The target is a bacterial M67 family peptidase.

Target sequence: MIEIPKNIYEEMISYVRSKLPNEACGILAGTDNCVKRIYKMRNVDESPESYLMDPHEQIRVMKDIRENDMKMLAIFHSHPYTPARPSEKDINMAFYDDVHYIIISFMTNIPDVKAFKIIEKTTTMEKIIIKD

Starting antibody Fv, numbered sequentially along each chain: VH: DVQLQESGPSLVKPSQTLSLTCSVTGDSSSVYLWSWIRKFPGNRLEYMGYVNDGDDTFYNPSLKSRISITRDTSKNQYYLDLNSVTTEDTATYYCANGIQGYWGQGTLVTVSA VL: DIVLTQSPATLSVTPGNSVSLSCRASQSVSSRLHWYQQKSHESPRLLIKAAGYLQSGIPSRFSGSGSGTDFTLSINSVETEDFGMYFCQQVYSKNSTFGGGTKLEIK

A model of the two together, with the target as the first chain:
């Protein structure tokens, strides 16, 4: 499971919504499964069906995470037109066993947000806890 | 429930600017991609463009020099301006949420001298 | 522009029979194709998102399939309220485009 402060959760939703119809992406970092910081990442694909985080931004973000005694807890991205579940491409590109993959879907009127662990191409749904 | 409603003139003279308003009522928080689409006589549909929540715009290249799409979130409204119209711009104009697939009722605009 | 070609232009059917409507794209649009129904004097109604995701409130006799360039909307056991125009739309590109439509009419 992953705990996300309400303000960070709302900021994540607002960010990915502002990039529609393209997919948007980013990183959530913190300690002990508790998110403390959001990193809004540029999607270099600029596409409604795929994302790739800017490699230079990713290097800078990982340094900042380490320097603040945090770890990467989640990678998030959005699905403008499809459900909140990992695509085959998402599964094939999941290189981190110990990270939550968060998907925000705009297929429904209210955004649907789900978290997953992806280990050896097997997906398991994970609980999101929103903290006030 | 969300509803989209177009308003504006039904008749515009050639060379003038066509200006339409889309009013959003109900659950307006579910409208994310503020789009305009038109339907010509003969049932041909044309996607005109959008503005998103980040104020990024896209305009159909065939219209790019003539079109502007803007929004006013405090009024739950967004707008179409189409400059220098001709009789070929006669169509039924729809506002729509391009992500959720909600369309307004449509308004016929005739361009005629 | 990505051109969507719908066929047939008109399809006459007796209620109770099943039909398939075709939409072909000039280049791959992956699965990013929507289907709409538009009856006379009504606004378009979204039936299917992203090739195969049936929308809430749409009867289960409607289904969609395909990817890449070839897409099909199927109506199992057509009912009288199903007559009207059907359009496909690609949302693969920001420059979205529509097909020319298929008119479904009573035989």
């Amino acid at each position: 499971m992953i705990e996300i402060p309400k303000n960070i959760y709302e900021e994540m939703i607002s960010y990915v919504r502002s990039k529609l119809p393209n997919e948007a992406c980013g990183i959530l970092a913190g300690t002990d499964n508790c998110v403390k910081r959001i990193y809004k990442m540029r999607n270099v694909d600029e596409s409604p069906e795929s994302y790739l985080m800017d490699p230079h931004e990713q290097i800078r973000v990982m340094k900042d995470i380490r320097e603040n005694d945090m770890k990467m807890l989640a990678i998030f991205h959005s699905h403008p037109y499809t459900p909140a579940r990992p695509s085959e491409k998402d599964i094939n590109m999941a290189f981190y066993d110990d990270v939550h993959y968060i998907i925000i879907s705009f297929m429904t009127n209210i955004p649907d947000v789900k978290a997953f662990k992806i280990i050896e191409k097997t997906t398991t749904m994970e609980k999101i806890i929103i903290k006030d | 429930d969300v509803q989209l409603q177009e308003s504006g003139p039904s008749l515009v003279k050639p060379s003038q600017t066509l200006s339409l308003t889309c009013s959003v009522t109900g659950d307006s928080s579910s409208v994310y991609l503020w789009s305009w689409i038109r339907k010509f006589p003969g049932n041909r549909l044309e996607y005109m463009g959008y503005v998103n929540d980040g104020d990024d715009t896209f305009y159909n290249p065939s219209l790019k020099s003539r079109i502007s799409i803007t929004r006013d979130t405090s009024k739950n409204q967004y707008y179409l301006d189409l400059n220098s119209v001709t009789t070929e711009d006669t169509a039924t104009y729809y506002c729509a949420n391009g992500i959720q697939g909600y369309w307004g009722q449509g308004t016929l605009v005739t361009v005629s001298a | 522009d990505i051109v969507l070609t719908q066929s047939p232009a008109t399809l006459s059917v007796t209620p109770g029979n099943s039909v398939s409507l075709s939409c072909r794209a000039s280049q791959s649009v992956s699965s990013r194709l929507h289907w709409y129904q538009q009856k006379s004097h009504e606004s378009p109604r979204l039936l299917i998102k992203a090739a195969g995701y049936l929308q809430s409130g749409i009867p289960s006799r409607f289904s969609g399939s395909g990817s890449g360039t070839d897409f099909t909307l199927s109506i199992n056991s057509v009912e009288t309220e199903d007559f009207g125009m059907y359009f496909c739309q690609q949302v693969y590109s920001k420059n979205s485009t529509f097909g020319g439509g298929t008119k479904l009419e009573i035989k």

All structures and binding outcomes here are computed rather than measured.

## Mutant 1: VH Y32D

VH Y32D comes first, and its predicted binding is far weaker than that of the starting design, our baseline. The CDR-H1 tyrosine lies against target R17, L20 and F106 and hydrogen-bonds to the N109 backbone. Aspartate yields no reliable binding pose, probably because a short, charged side chain cannot cover this partly hydrophobic patch.

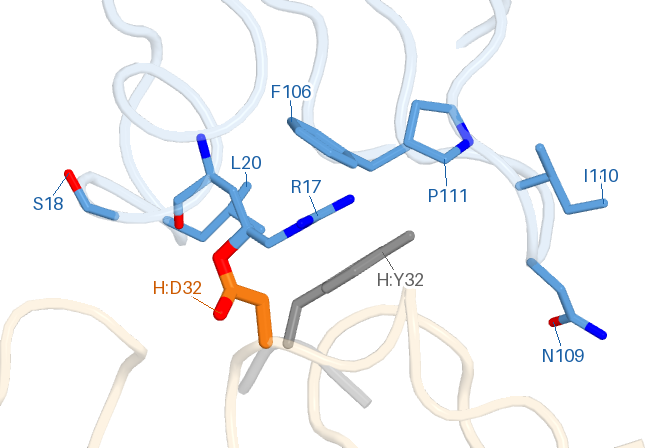
VH Y32D near target R17, L20, F106 and N109, with the old side chain gray, the new one orange and target residues blue. The close-ups each come from a single predicted structure, whose polar contacts are dashed; the text follows the consensus of the predictions, so the two can differ.

## Mutant 2: VH S30D with VL S30P/Y53W

Following VH S30D and VL S30P/Y53W, the antibody is expected to bind less tightly. VH D30 settles against target N109, and VL W53 keeps the tyrosine's contacts with target P83 and M107. However, VL P30 gives up the serine's hydrogen bond to target E49, and VH Q100 loses its bond to the target N109 backbone. The blame cannot be assigned to any one mutation.

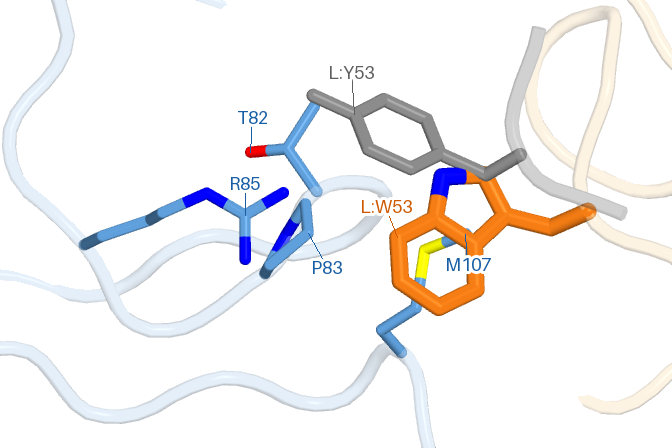
VL Y53W beside target P83 and M107.

## Mutant 3: VH D53Q/Q100S with VL S30K

VH D53Q/Q100S with VL S30K is likely a wash. VH Q53 still touches target R17 but has no salt bridge, and VH S100 drops the bonds to the target backbone at F106, T108 and N109. VL K30 rests against target E49 without the former hydrogen bond. The contacts don't explain why these losses cost so little. The baseline stays.

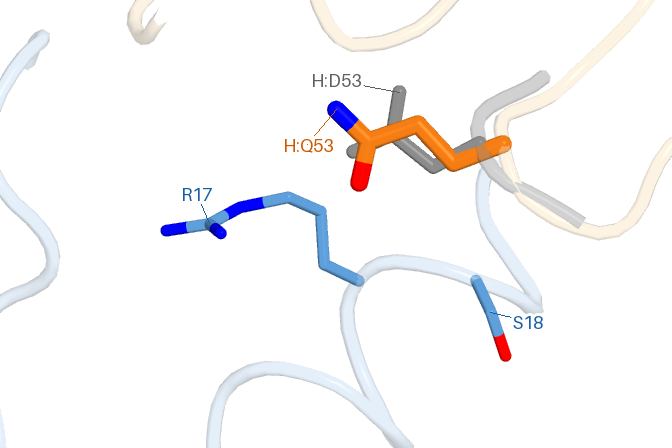
VH D53Q beside target R17 and S18.

## Mutant 4: VH I99Y

Against the baseline, VH I99Y is predicted to make a much poorer binder. This CDR-H3 isoleucine nestles among target L20, P21, P80, Y81 and F106. With tyrosine, the antibody cannot be placed with confidence, which suggests that the hydrophobic hollow has no room for a long ring with a polar tip.

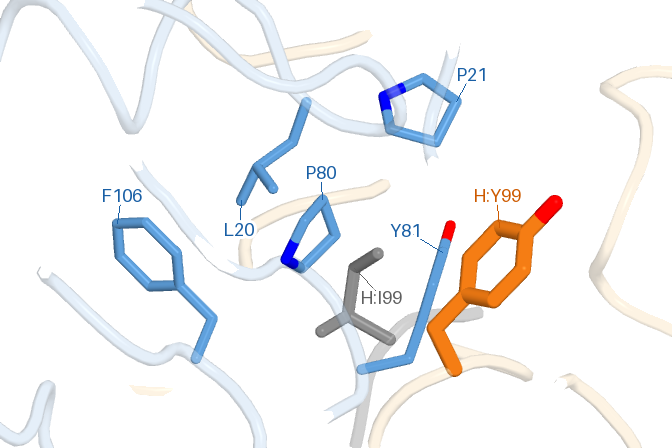
VH I99Y among target L20, P21, P80, Y81 and F106.

## Mutant 5: VL R32K

The mutant assessed here is VL R32K, and its modelled binding is on par with the baseline's. Both side chains reach from CDR-L1 to target E49, and lysine adds a salt bridge. The cost of stripping water from the charges may cancel that attraction. The mutation is not kept.

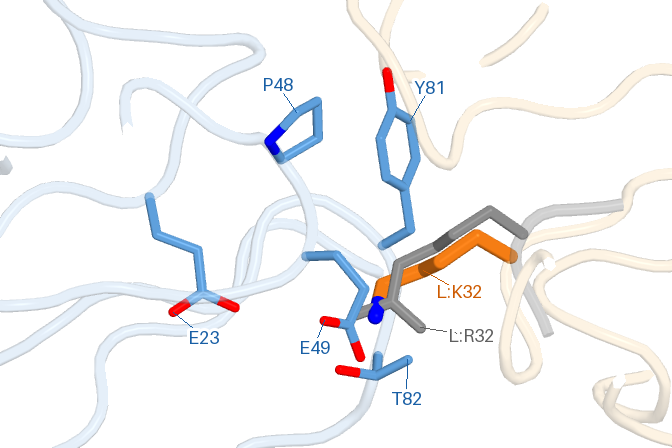
VL R32K near target E23, E49 and Y81.

## Mutant 6: VH Y50V/I99Y with VL V91G

After VH Y50V/I99Y and VL V91G, binding is predicted to be far looser. In the baseline, VH Y50 leans on target P21, VL V91 on target Y81, and VH I99 on both. No dependable pose emerges for the mutant. VH I99Y is already very damaging alone, and shrinking the other two side chains does not rescue it.

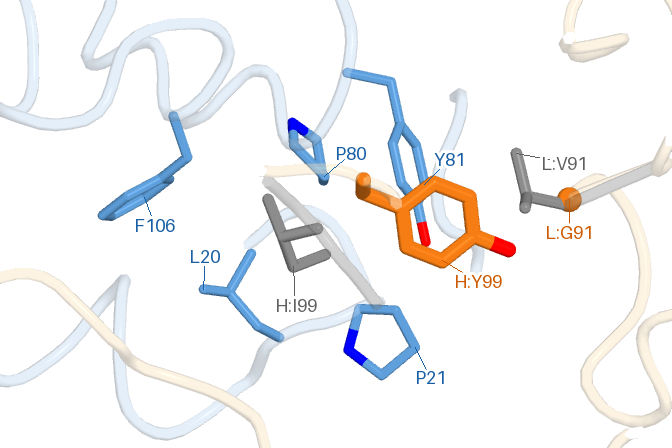
VH I99Y and VL V91G laid onto the baseline's pose, near target P21, Y81 and F106.

## Mutant 7: VL Y53R

VL Y53R is likely a setback. The CDR-L2 tyrosine covers target P83 and M107, whereas arginine keeps only M107 and brings a positive charge close to target R85. Repulsion and lost packing plausibly outweigh the gains elsewhere, which include a salt bridge from VL R32 to target E23.

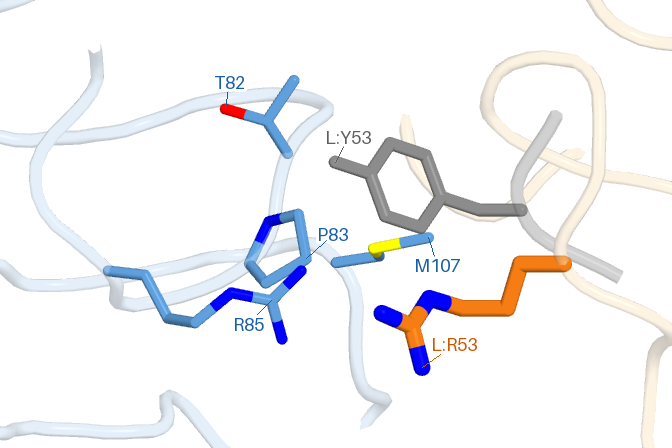
VL Y53R near target P83, R85 and M107.

## Mutant 8: VH L33Y

Relative to the baseline, VH L33Y is predicted to leave a far poorer binder. The CDR-H1 leucine sits against target P21, a good nonpolar match. The tyrosine mutant has no trustworthy pose to inspect, so crowding by the larger ring is only an inference.

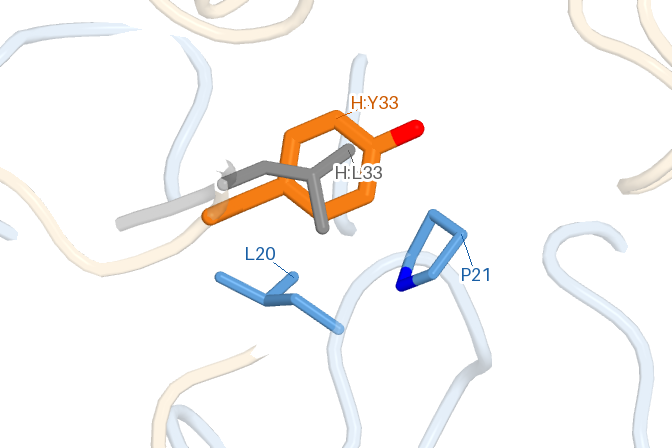
VH L33Y beside target L20 and P21.

## Mutant 9: VH Q100N

Here the mutation is VH Q100N, and computed binding is stronger than the baseline's. Glutamine hydrogen-bonds to the target backbone at F106, T108 and N109. Asparagine keeps the T108 bond and engages the N109 side chain.

CDR-H1 gains hydrogen bonds too, from the VH S29 and V31 backbones to target R17 and from VH Y32 to the target T108 backbone. The shorter amide may let this neighbouring loop seat more closely. This becomes the baseline.

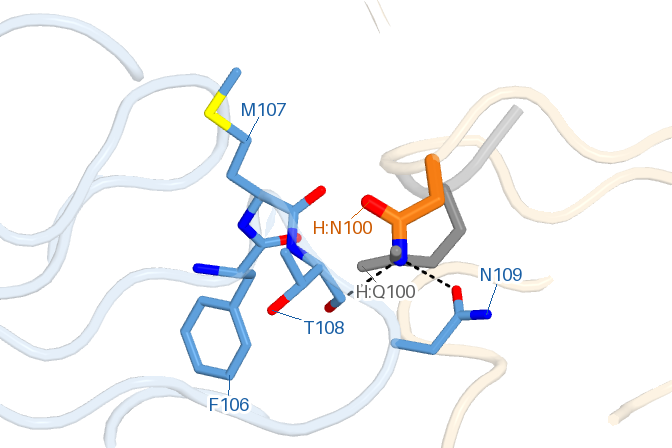
VH Q100N beside target F106, T108 and N109.

## Mutant 10: VH L33F

With VH L33F, the antibody is expected to bind much less tightly. Phenylalanine reaches target L20 as well as P21, but the hydrogen bonds just gained by VH S29, V31 and Y32 disappear. Taken with the tyrosine result, this suggests that an aromatic ring here pushes CDR-H1 out of position.

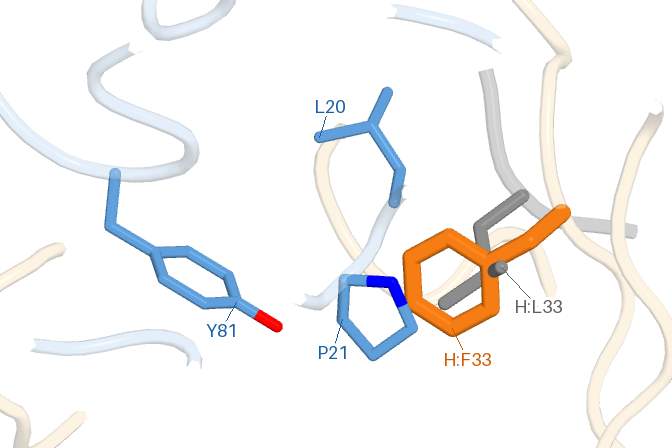
VH L33F near target L20, P21 and Y81.

## Mutant 11: VL Y53V

VL Y53V is likely a major setback. In the current baseline, the tyrosine spans target T82, P83 and M107. Valine reaches only M107, and VL H34 also loses touch with target Y81. Being hydrophobic seems insufficient here without the ring's reach.

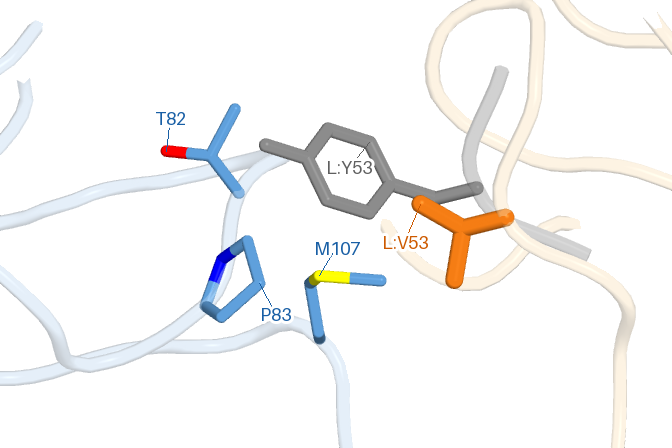
VL Y53V beside target T82, P83 and M107.

## Mutant 12: VH Y32R

Compared with the baseline, VH Y32R is predicted to give a poorer binder. Arginine preserves the packing against target R17, L20 and F106 and the bond to the N109 backbone. It loses target P111 and the backbone bonds at T108 and I110, and puts its charge near the positive R17. Its long aliphatic stem may partly replace the ring, which aspartate cannot do.

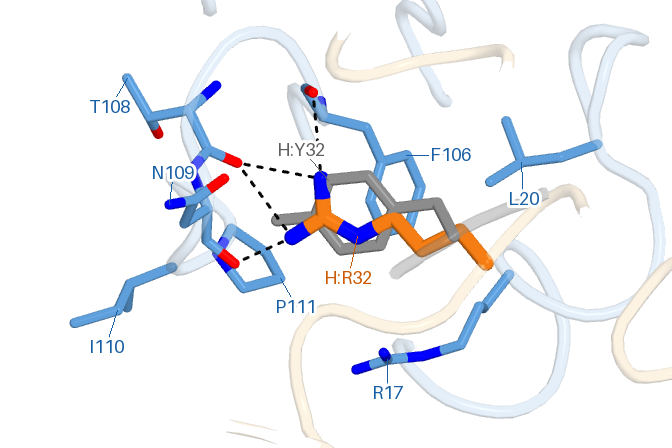
VH Y32R among target R17, L20, F106 and P111.

## Mutant 13: VL K94H

For VL K94H, predicted binding is about level with the baseline's. The CDR-L3 lysine only grazes target N22, while histidine hydrogen-bonds to it. A peripheral bond like this may simply replace one to water. The lysine stays.

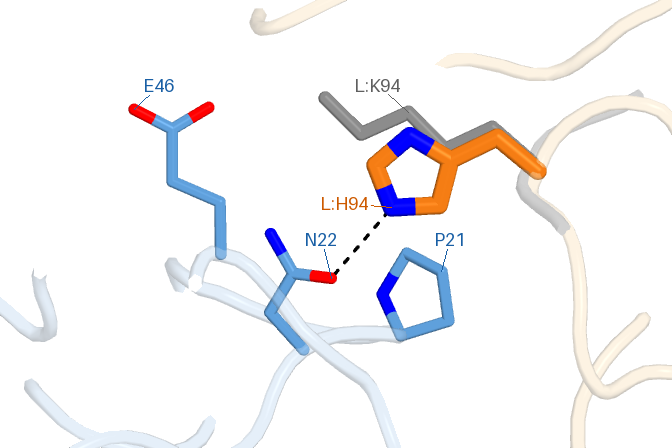
VL K94H near target P21, N22 and E46.

## Mutant 14: VL R32A/V91L/S96H

Following VL R32A/V91L/S96H, the antibody is expected to bind more tightly. VL L91 keeps valine's packing against target Y81 and adds a hydrogen bond to it through its own backbone. VL A32 gives up most of the arginine's contact with target E49, and VL H96 brushes target P21 and Y81, where serine has no lasting contact.

A better fit around target Y81 may outweigh the packing lost by VH I99 and VL H34, though no single mutation can take the credit. All three join the baseline.

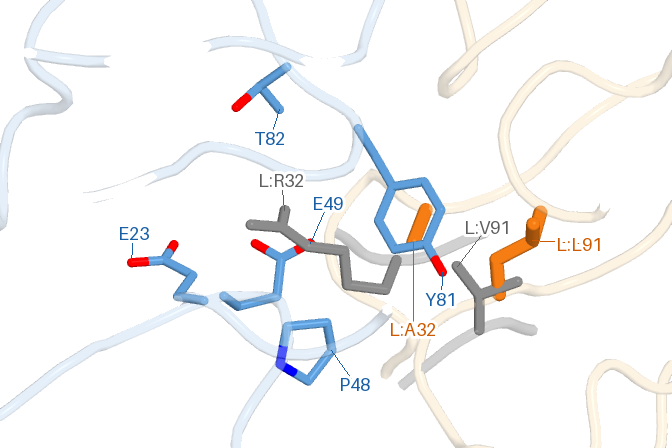
VL R32A/V91L near target E49 and Y81.

## Mutant 15: VL S30G

VL S30G is likely an improvement. The serine's hydrogen bond to target E49 goes, but VL S31 and the VL A32 backbone now bond to that glutamate, and VH I99 regains target L20. Glycine's flexibility may let CDR-L1 arrange itself better around the acidic side chain. The mutation is carried forward.

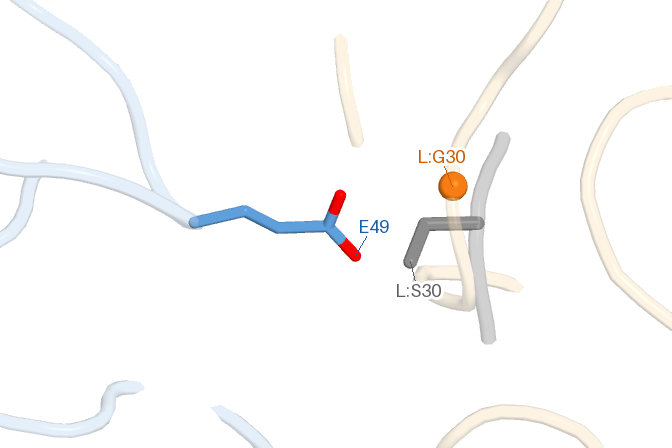
VL S30G beside target E49.

## Mutant 16: VH V31T/Y32D with VL Y53L

Against the baseline, VH V31T/Y32D with VL Y53L is predicted to leave a much poorer binder. VH D32 retains only a faint touch on target L20 in place of the tyrosine's broad network. VH T31 loses the backbone hydrogen bond to target R17, and VL L53 holds target M107 but not P83. VH Y32D could explain much of this, given its earlier result alone, though the others may contribute.

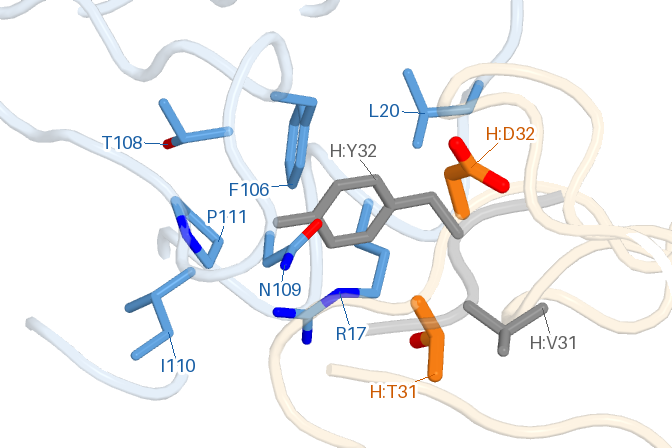
VH V31T/Y32D near target R17, L20, F106 and N109.

## What the predictions favor

The best design is mutant 15, which carries VH Q100N and VL S30G/R32A/V91L/S96H. It is predicted to bind far better than the start, with a confidently modelled interface.

Final sequence: VH: DVQLQESGPSLVKPSQTLSLTCSVTGDSSSVYLWSWIRKFPGNRLEYMGYVNDGDDTFYNPSLKSRISITRDTSKNQYYLDLNSVTTEDTATYYCANGINGYWGQGTLVTVSA VL: DIVLTQSPATLSVTPGNSVSLSCRASQSVGSALHWYQQKSHESPRLLIKAAGYLQSGIPSRFSGSGSGTDFTLSINSVETEDFGMYFCQQLYSKNHTFGGGTKLEIK

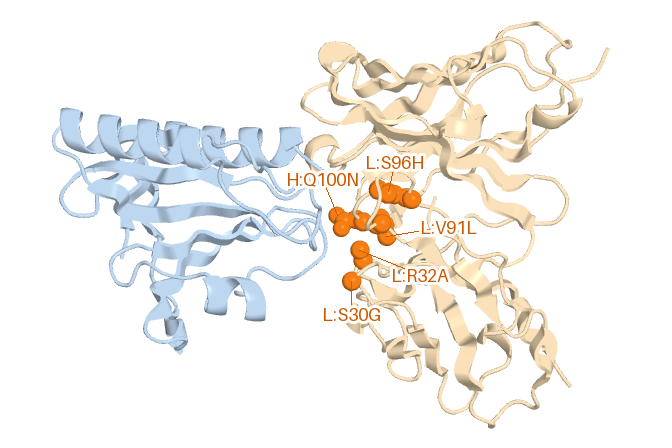
The final complex, with the target pale blue, the binder pale orange and side chains that differ from the start as orange spheres.

The predictions favor tyrosines on the target's broad patches. VH Y32 covers target R17, L20, F106 and P111 while bonding to the backbone from T108 to I110, and VL Y53 spans target P83 and M107. Around target L20, P21 and Y81, they favor aliphatic side chains: VH L33, VH I99 and, as part of a combined change, VL L91.

Among polar contacts, the preference is for a short amide at VH 100 beside the target's F106 to N109 loop, and for glycine at VL 30, with its neighbours bonding to target E49. An extra salt bridge or hydrogen bond at VL 32 or VL 94 brings no clear predicted gain by itself.

The predictions argue against aromatic rings at VH 33, tyrosine at VH 99, and short or charged replacements for VH Y32 and VL Y53, including arginines that land beside target R17 or R85.